Q: What is the target, and where does the binder sit?

A: It is 4-hydroxy-tetrahydrodipicolinate synthase from Ruminococcus sp., an enzyme of lysine biosynthesis. An 80-residue helical minibinder lies against a mostly helical, largely hydrophobic patch. All structures and effects on binding here are computed, not measured.

Q: Here is the target sequence: MGGKGVISVLSNVVPRKTAEICRRFFAGDFAGSRRLQYELLPLVGALFSEVNPIPVKAGMAKLGFCENYLRLPLVPMDEQKAEVLYDLMRKQGCFEGVQV

And here is the starting binder: SSAKELEREMWNFLQLYGGPLLSRTVAAEARRQGKSSLSRKEQKRAFTRFLRRFARKLLPGLSEKERERFVRRVLRKFFN

Co-folded model of the target and the binder:
Amino acid sequence: MGGKGVISVLSNVVPRKTAEICRRFFAGDFAGSRRLQYELLPLVGALFSEVNPIPVKAGMAKLGFCENYLRLPLVPMDEQKAEVLYDLMRKQGCFEGVQV
Amino acid sequence: SSAKELEREMWNFLQLYGGPLLSRTVAAEARRQGKSSLSRKEQKRAFTRFLRRFARKLLPGLSEKERERFVRRVLRKFFN
Repeated sequence: MGGKGVISVLSNVVPRKTAEICRRFFAGDFAGSRRLQYELLPLVGALFSEVNPIPVKAGMAKLGFCENYLRLPLVPMDEQKAEVLYDLMRKQGCFEGVQV
Repeated sequence: SSAKELEREMWNFLQLYGGPLLSRTVAAEARRQGKSSLSRKEQKRAFTRFLRRFARKLLPGLSEKERERFVRRVLRKFFN
């Protein structure tokens, strides 16, 4: 489920960086695209550290888009994993008042 | 081999970013044709051309037959 899986998840958290990866790639700036892809690898890892949509729900809730609530039998993300996710989101600038 | 490692990296890249790249490809082609949208067949043709360009430029260590196999594998993912 989730069709384009990873990219849908990532776009919800860092939509402009995701779009920029694709823009650079489409324009032939493969090195610039790859550099930004490498910067996002840890965040991608955190977003898939539990079954989708548990981590992306936590991230979106932290950004203020929704409540961190899931229908049973799913439960909110493990707290320690969530703190890792939030730290990685913070390193990407997600909480600085400008969408990234 | 390093050619196979690069192929794996590019496969993983397209699993992550192939959807938005398809969308960009479709939008660019529709605009070039003066259309508001493309049929599924037209989308597949446009994306096939994009993937062939992509594979030729980024996977030079593969033979032409290997690049075509890679392109078909990616197309199966997006167009079943």

That is the template until a mutant ranks above it and takes over. How should a mutant with alanine in place of binder Pro20 and tyrosine in place of Leu58 rank?

A: Far below the template, with no reliable binding mode predicted. Pro20, in helix 1, rests on target Ile7 and Cys22, while Leu58, in helix 2, meets target Phe25 and Phe30. Either change could be responsible.

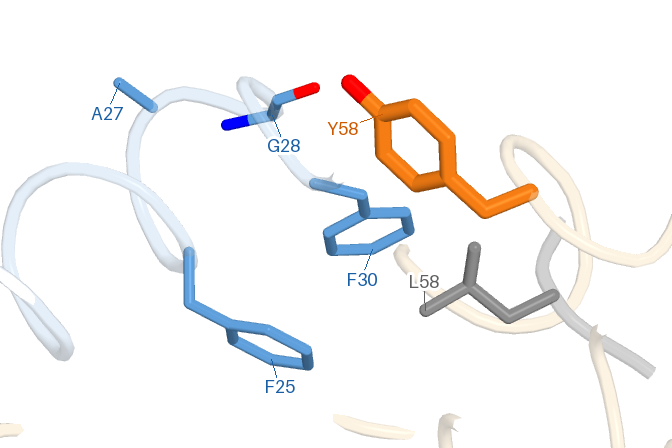
Tyrosine in place of Leu58 near target Phe25 and Phe30, with the old side chain gray, the new one orange and target residues blue. Only one of the repeated predictions is pictured each time, with dashes for its possible hydrogen bonds; a bond that most other predictions lack is treated as absent in the text.

Q: Is binding preserved with tyrosine in place of Leu58 and glutamine in place of Phe78?

A: No, predicted binding is reduced, and the placement becomes uncertain. Tyrosine may crowd target Phe25 and Phe30, or glutamine may give up the packing of Phe78, in helix 3, against target Lys4.

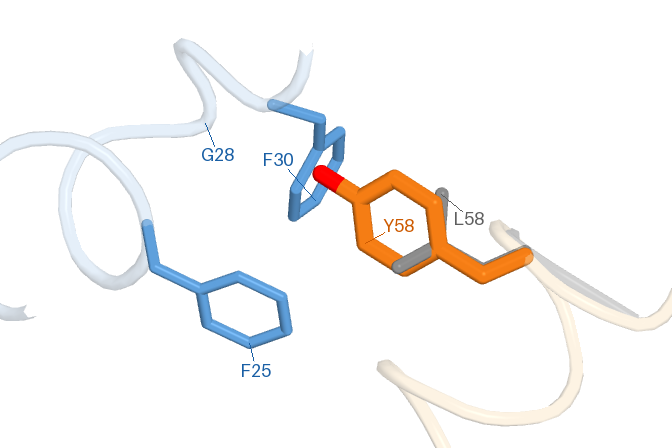
Tyrosine in place of Leu58, overlaid on the template's pose near target Phe25 and Phe30.

Q: Which way does tyrosine in place of Leu16 shift affinity?

A: Sharply downward in the prediction, with no dependable pose. Leu16, in helix 1, touches target Val6, and a larger ring with a polar tip may fit poorly there.

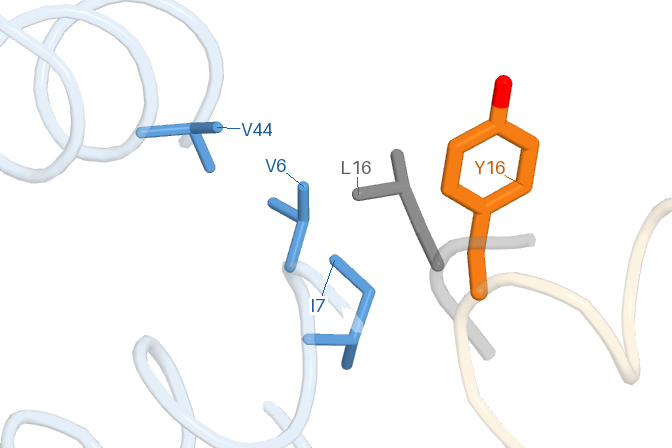
Tyrosine in place of Leu16, with target Val6, Ile7 and Val44.

Q: Consider leucine in place of Phe13. Does it raise, lower or preserve binding?

A: It greatly lowers predicted binding and leaves the pose unresolved. Phe13 reaches from helix 1 to target Phe25 and Gln37. Leucine is also hydrophobic, so the ring's size and flat face probably matter.

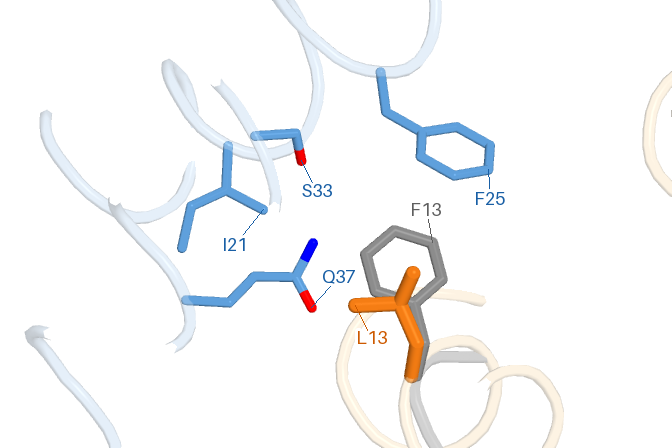
Leucine in place of Phe13, overlaid on the template's pose near target Phe25 and Gln37.

Q: Does leucine in place of Tyr17 impair binding?

A: Yes, modelled binding is severely impaired, and no convincing complex forms. Tyr17, one helical turn past Phe13, nestles among target Ile7, Leu10, Ile21, Cys22 and Gln37. Leucine is probably too short to span them.

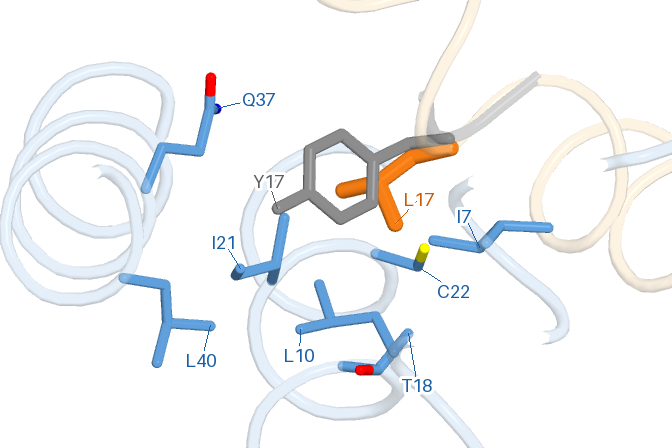
Leucine in place of Tyr17, overlaid on the template's pose near target Ile7, Ile21, Cys22 and Gln37.

Q: Is a mutant with leucine in place of Phe13 and isoleucine in place of Thr25 a gain for binding?

A: No, it is predicted to lose binding, and its position is unclear. Thr25, in helix 1, only grazes target Phe26. A more hydrophobic residue there apparently cannot make up for losing the ring against target Phe25.

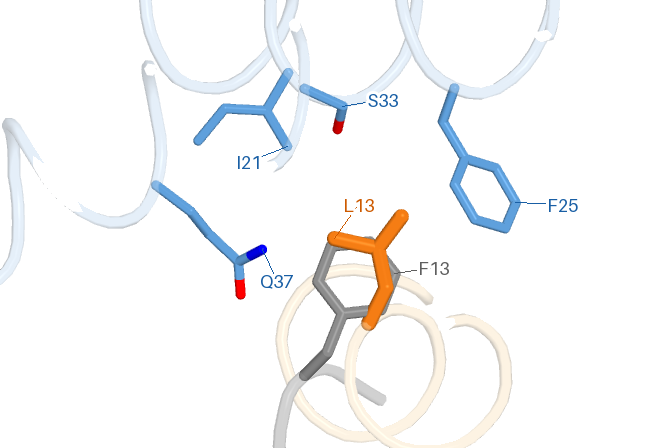
Leucine in place of Phe13, with target Ile21, Phe25 and Gln37.

Q: How should alanine in place of Arg24, with isoleucine in place of Phe54, rank?

A: Above the template in predicted binding, so both changes carry forward. Arg24, in helix 1, lies against target Arg23 and Phe26, whereas alanine makes no lasting contact. Position 54, in helix 2, moves from target Phe25 to Phe26 as the binder shifts. Binder Phe13 gains target Ile21 and Phe26, and binder Lys57 hydrogen-bonds to the backbone of target Phe26. Smaller side chains may allow this reseating, though neither change can be credited alone.

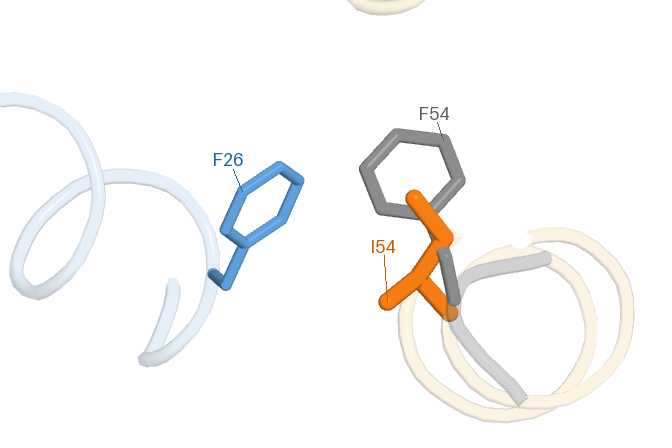
Isoleucine in place of Phe54 beside target Phe26, with the old binder overlaid on the new pose.

Q: Is binding preserved with methionine in place of Glu9 and tryptophan in place of Gly19?

A: Yes, predicted binding is essentially preserved, and the template stays. In helix 1, Met9 trades a salt bridge with target Arg34 for packing against target Phe30, and Trp19 reaches target Lys4 where glycine has no steady partner. These effects may cancel, or each may be small.

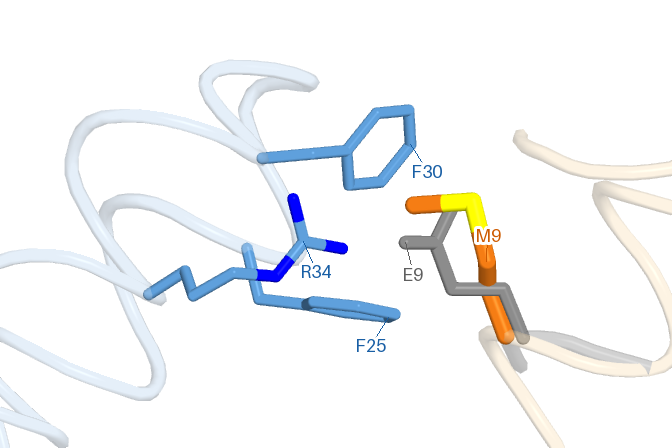
Methionine in place of Glu9, with target Phe25, Phe30 and Arg34.

Q: Which way does affinity move with phenylalanine in place of Leu16 and arginine in place of Tyr17?

A: Steeply downward, as computed, with no trustworthy pose. Leu16 only brushes target Ile7, while Tyr17 sits among target Ile7, Ile21, Cys22 and Gln37. A charge in that mostly nonpolar spot is a plausible cause, but the bulkier Phe16 may contribute.

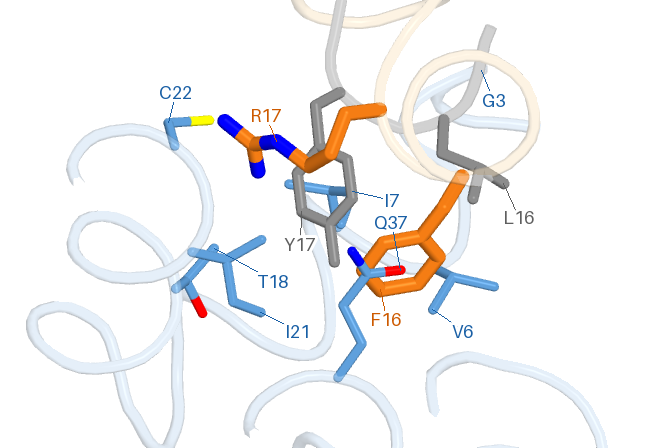
Arginine in place of Tyr17 and phenylalanine in place of Leu16, with target Val6, Ile7, Ile21 and Gln37.

Q: Consider isoleucine in place of Phe13 and lysine in place of Leu21. What does that do to binding?

A: It lowers predicted binding. Phe13 covers target Ile21, Cys22, Phe25 and Phe26, of which isoleucine keeps only Phe25. Binder Leu21, in helix 1, rests on target Cys22 and Phe26, whereas lysine just skims Phe26. The Lys57 hydrogen bond also goes, and new packing by binder Leu14 and Tyr17 apparently does not compensate.

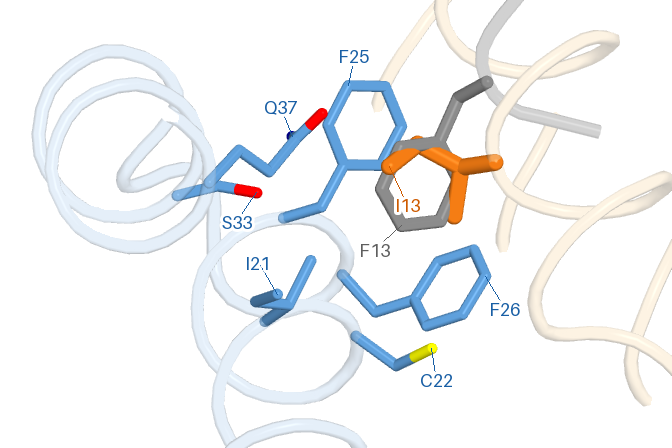
Isoleucine in place of Phe13, with target Ile21, Cys22, Phe25 and Phe26.

Q: Does phenylalanine in place of Pro20 impair binding?

A: No, it improves predicted binding and joins the template. Proline touches target Ile7, while the ring spreads over target Ser11, Thr18, Ala19 and Cys22. Binder Tyr17 gains target Thr18 and a hydrogen bond to target Gln37, although the Glu9 salt bridge is lost. Broader packing probably explains the gain, and removing proline may also steady helix 1.

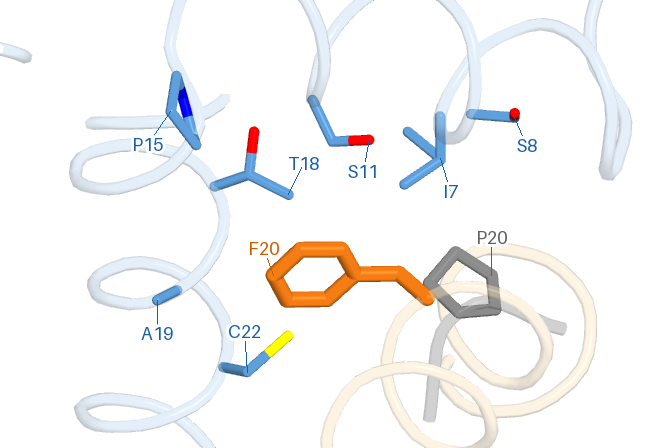
Phenylalanine in place of Pro20, with target Ser11, Thr18, Ala19 and Cys22.

Q: Should tyrosine in place of Phe13, with phenylalanine in place of Tyr17, count as a gain?

A: No, the predicted loss is large, with no settled pose. Position 13 gains a hydroxyl among hydrophobic target residues such as Phe25, and position 17 loses the hydroxyl suited to bonding with target Gln37. Either could be costly.

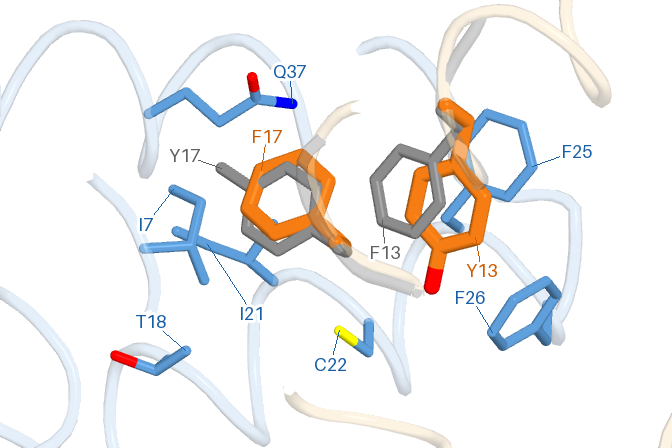
Tyrosine in place of Phe13 and phenylalanine in place of Tyr17, overlaid on the template's pose near target Phe25 and Gln37.

Q: Where does aspartate in place of Phe13, with threonine in place of Phe20, rank?

A: Far below the template, with no credible complex predicted. Both rings flanking Tyr17 disappear. Aspartate would put a charge against target Phe25 and Phe26, and threonine probably cannot span target Ser11 to Cys22.

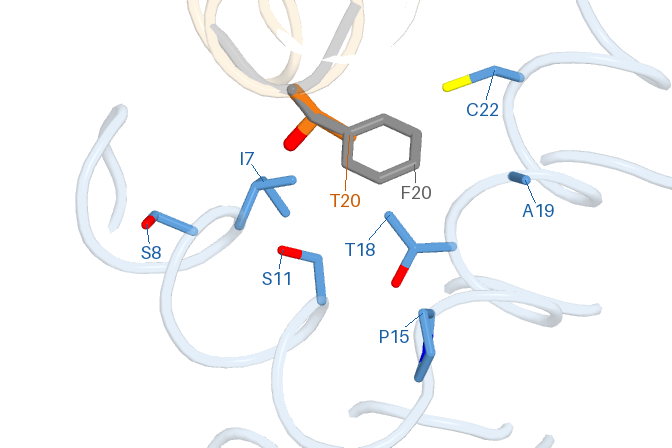
Threonine in place of Phe20, overlaid on the template's pose near target Ser11, Thr18 and Cys22.

Q: Is binding preserved with leucine in place of Tyr17 and tyrosine in place of Phe20?

A: No, modelled binding is reduced. Leu17 keeps only target Ile21 and Cys22, losing the hydrogen bond to Gln37, and Tyr20 loses target Ala19. The binder shifts, regaining its Glu9 salt bridge but dropping its Lys57 hydrogen bond. Thinner packing at 17 is a likely contributor.

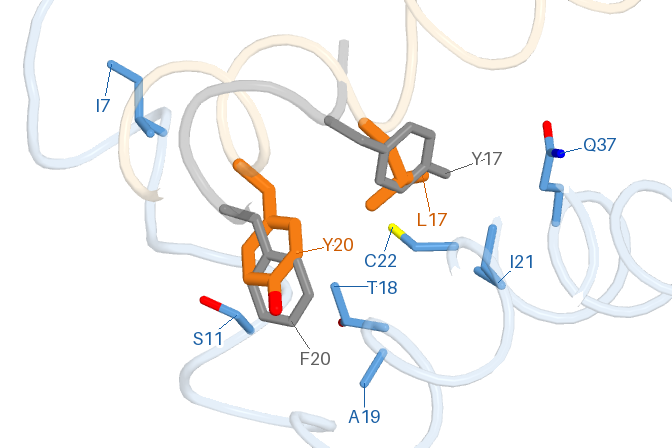
Tyrosine in place of Phe20 and leucine in place of Tyr17, with target Thr18, Ile21, Cys22 and Gln37.

Q: In which direction does aspartate in place of Tyr17 shift affinity?

A: Downward; expected affinity drops heavily, and the docking is uncertain. A short, charged side chain presumably can neither cover target Ile7, Ile21 and Cys22 nor reach target Gln37.

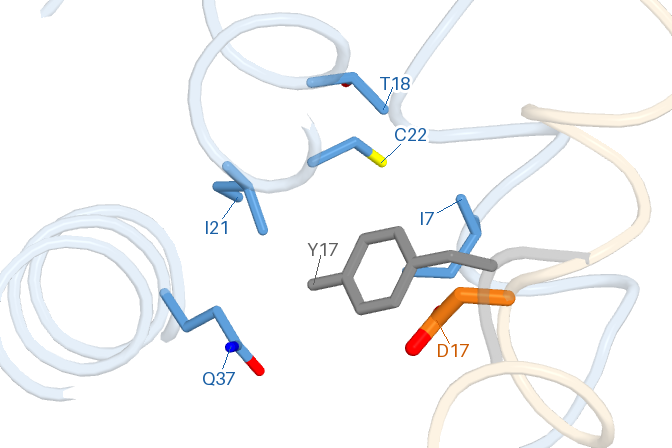
Aspartate in place of Tyr17, overlaid on the template's pose near target Ile7, Ile21 and Gln37.

Q: Consider arginine in place of Ala24 and lysine in place of Ile54. Do they raise, lower or preserve binding?

A: They raise predicted binding, and both enter the template. Arg24 lightly touches target Pro15 and Ala19, and Lys54 keeps the contact with target Phe26. Binder Leu58 gains target Phe30, while Lys57 loses its hydrogen bond. Lysine can lay its carbon chain along a ring and attract it with its charge, which may help, but the two changes are not separated.

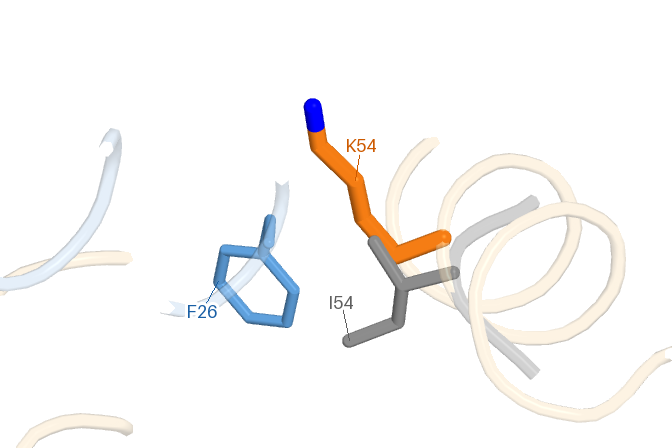
Lysine in place of Ile54, with target Phe26.

Q: Do isoleucine in place of Phe13 and aspartate in place of Tyr17 impair binding?

A: Yes, predicted binding is badly impaired. Ile13 loses target Ile21, and Asp17 keeps only target Thr18 and Cys22. The binder shifts, and its Phe20 leaves target Ile7, Ser11 and Thr18. New contacts from binder Glu9 and Leu14 seem a poor substitute for that aromatic packing.

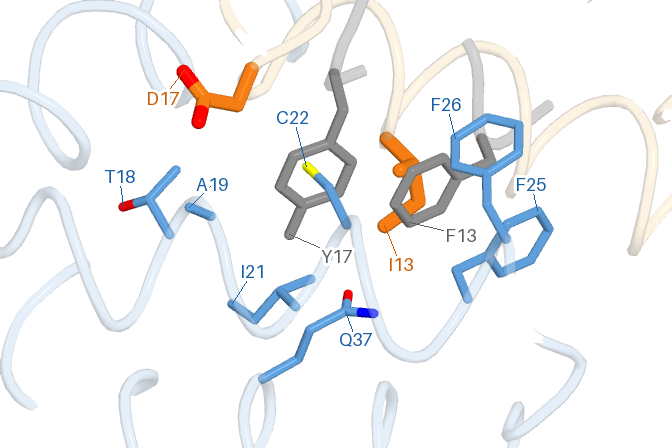
Isoleucine in place of Phe13 and aspartate in place of Tyr17, with target Thr18, Cys22, Phe25 and Phe26.

Q: Is methionine in place of Arg24 a gain-of-binding change?

A: No, it loses binding in the model. The light touch on target Pro15 and Ala19 disappears, and binder Phe20 loses target Ile7. Such small contact differences do not fully explain the drop.

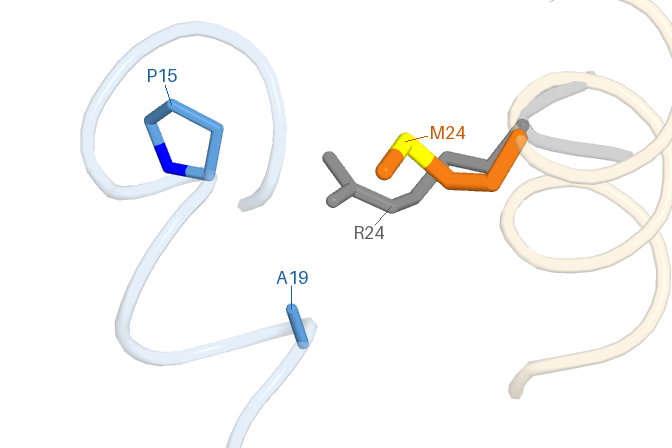
Methionine in place of Arg24, with target Pro15 and Ala19.

Q: Which design ranks best overall?

A: The current template, predicted to bind far better than the start. It has phenylalanine in place of Pro20 and lysine in place of Phe54, with Arg24 restored.

Its sequence is: SSAKELEREMWNFLQLYGGFLLSRTVAAEARRQGKSSLSRKEQKRAFTRFLRRKARKLLPGLSEKERERFVRRVLRKFFN

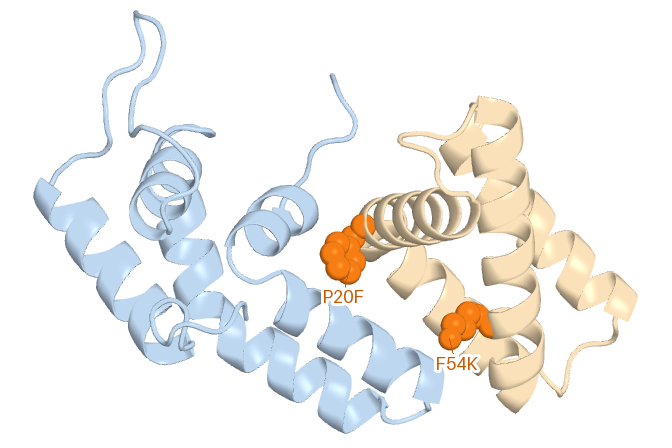
The final complex, with the target pale blue, the binder pale orange and side chains that differ from the start as orange spheres.

Q: What does this target want from a binder?

A: The predictions favor an aromatic stripe along helix 1. Phe13 covers target Ile21, Cys22, Phe25 and Phe26. Tyr17 packs among target Ile7, Thr18, Ile21 and Cys22 and hydrogen-bonds to target Gln37. Phe20 extends the stripe toward target Ser11 and Ala19. Around it, hydrophobic binder residues Leu6, Met10, Leu21, Phe50 and Leu58 meet target Phe25, Phe26 and Phe30. With the stripe in place, Arg24 and Lys54 are favored as a pair, and arginine outranks methionine at 24.

The predictions argue against aliphatic or charged replacements at binder positions 13 and 17, swapping those two rings, and tyrosine at 16. Phenylalanine at 16, threonine or tyrosine at 20, lysine at 21 and tyrosine at 58 also look unpromising, though each appears only alongside another change.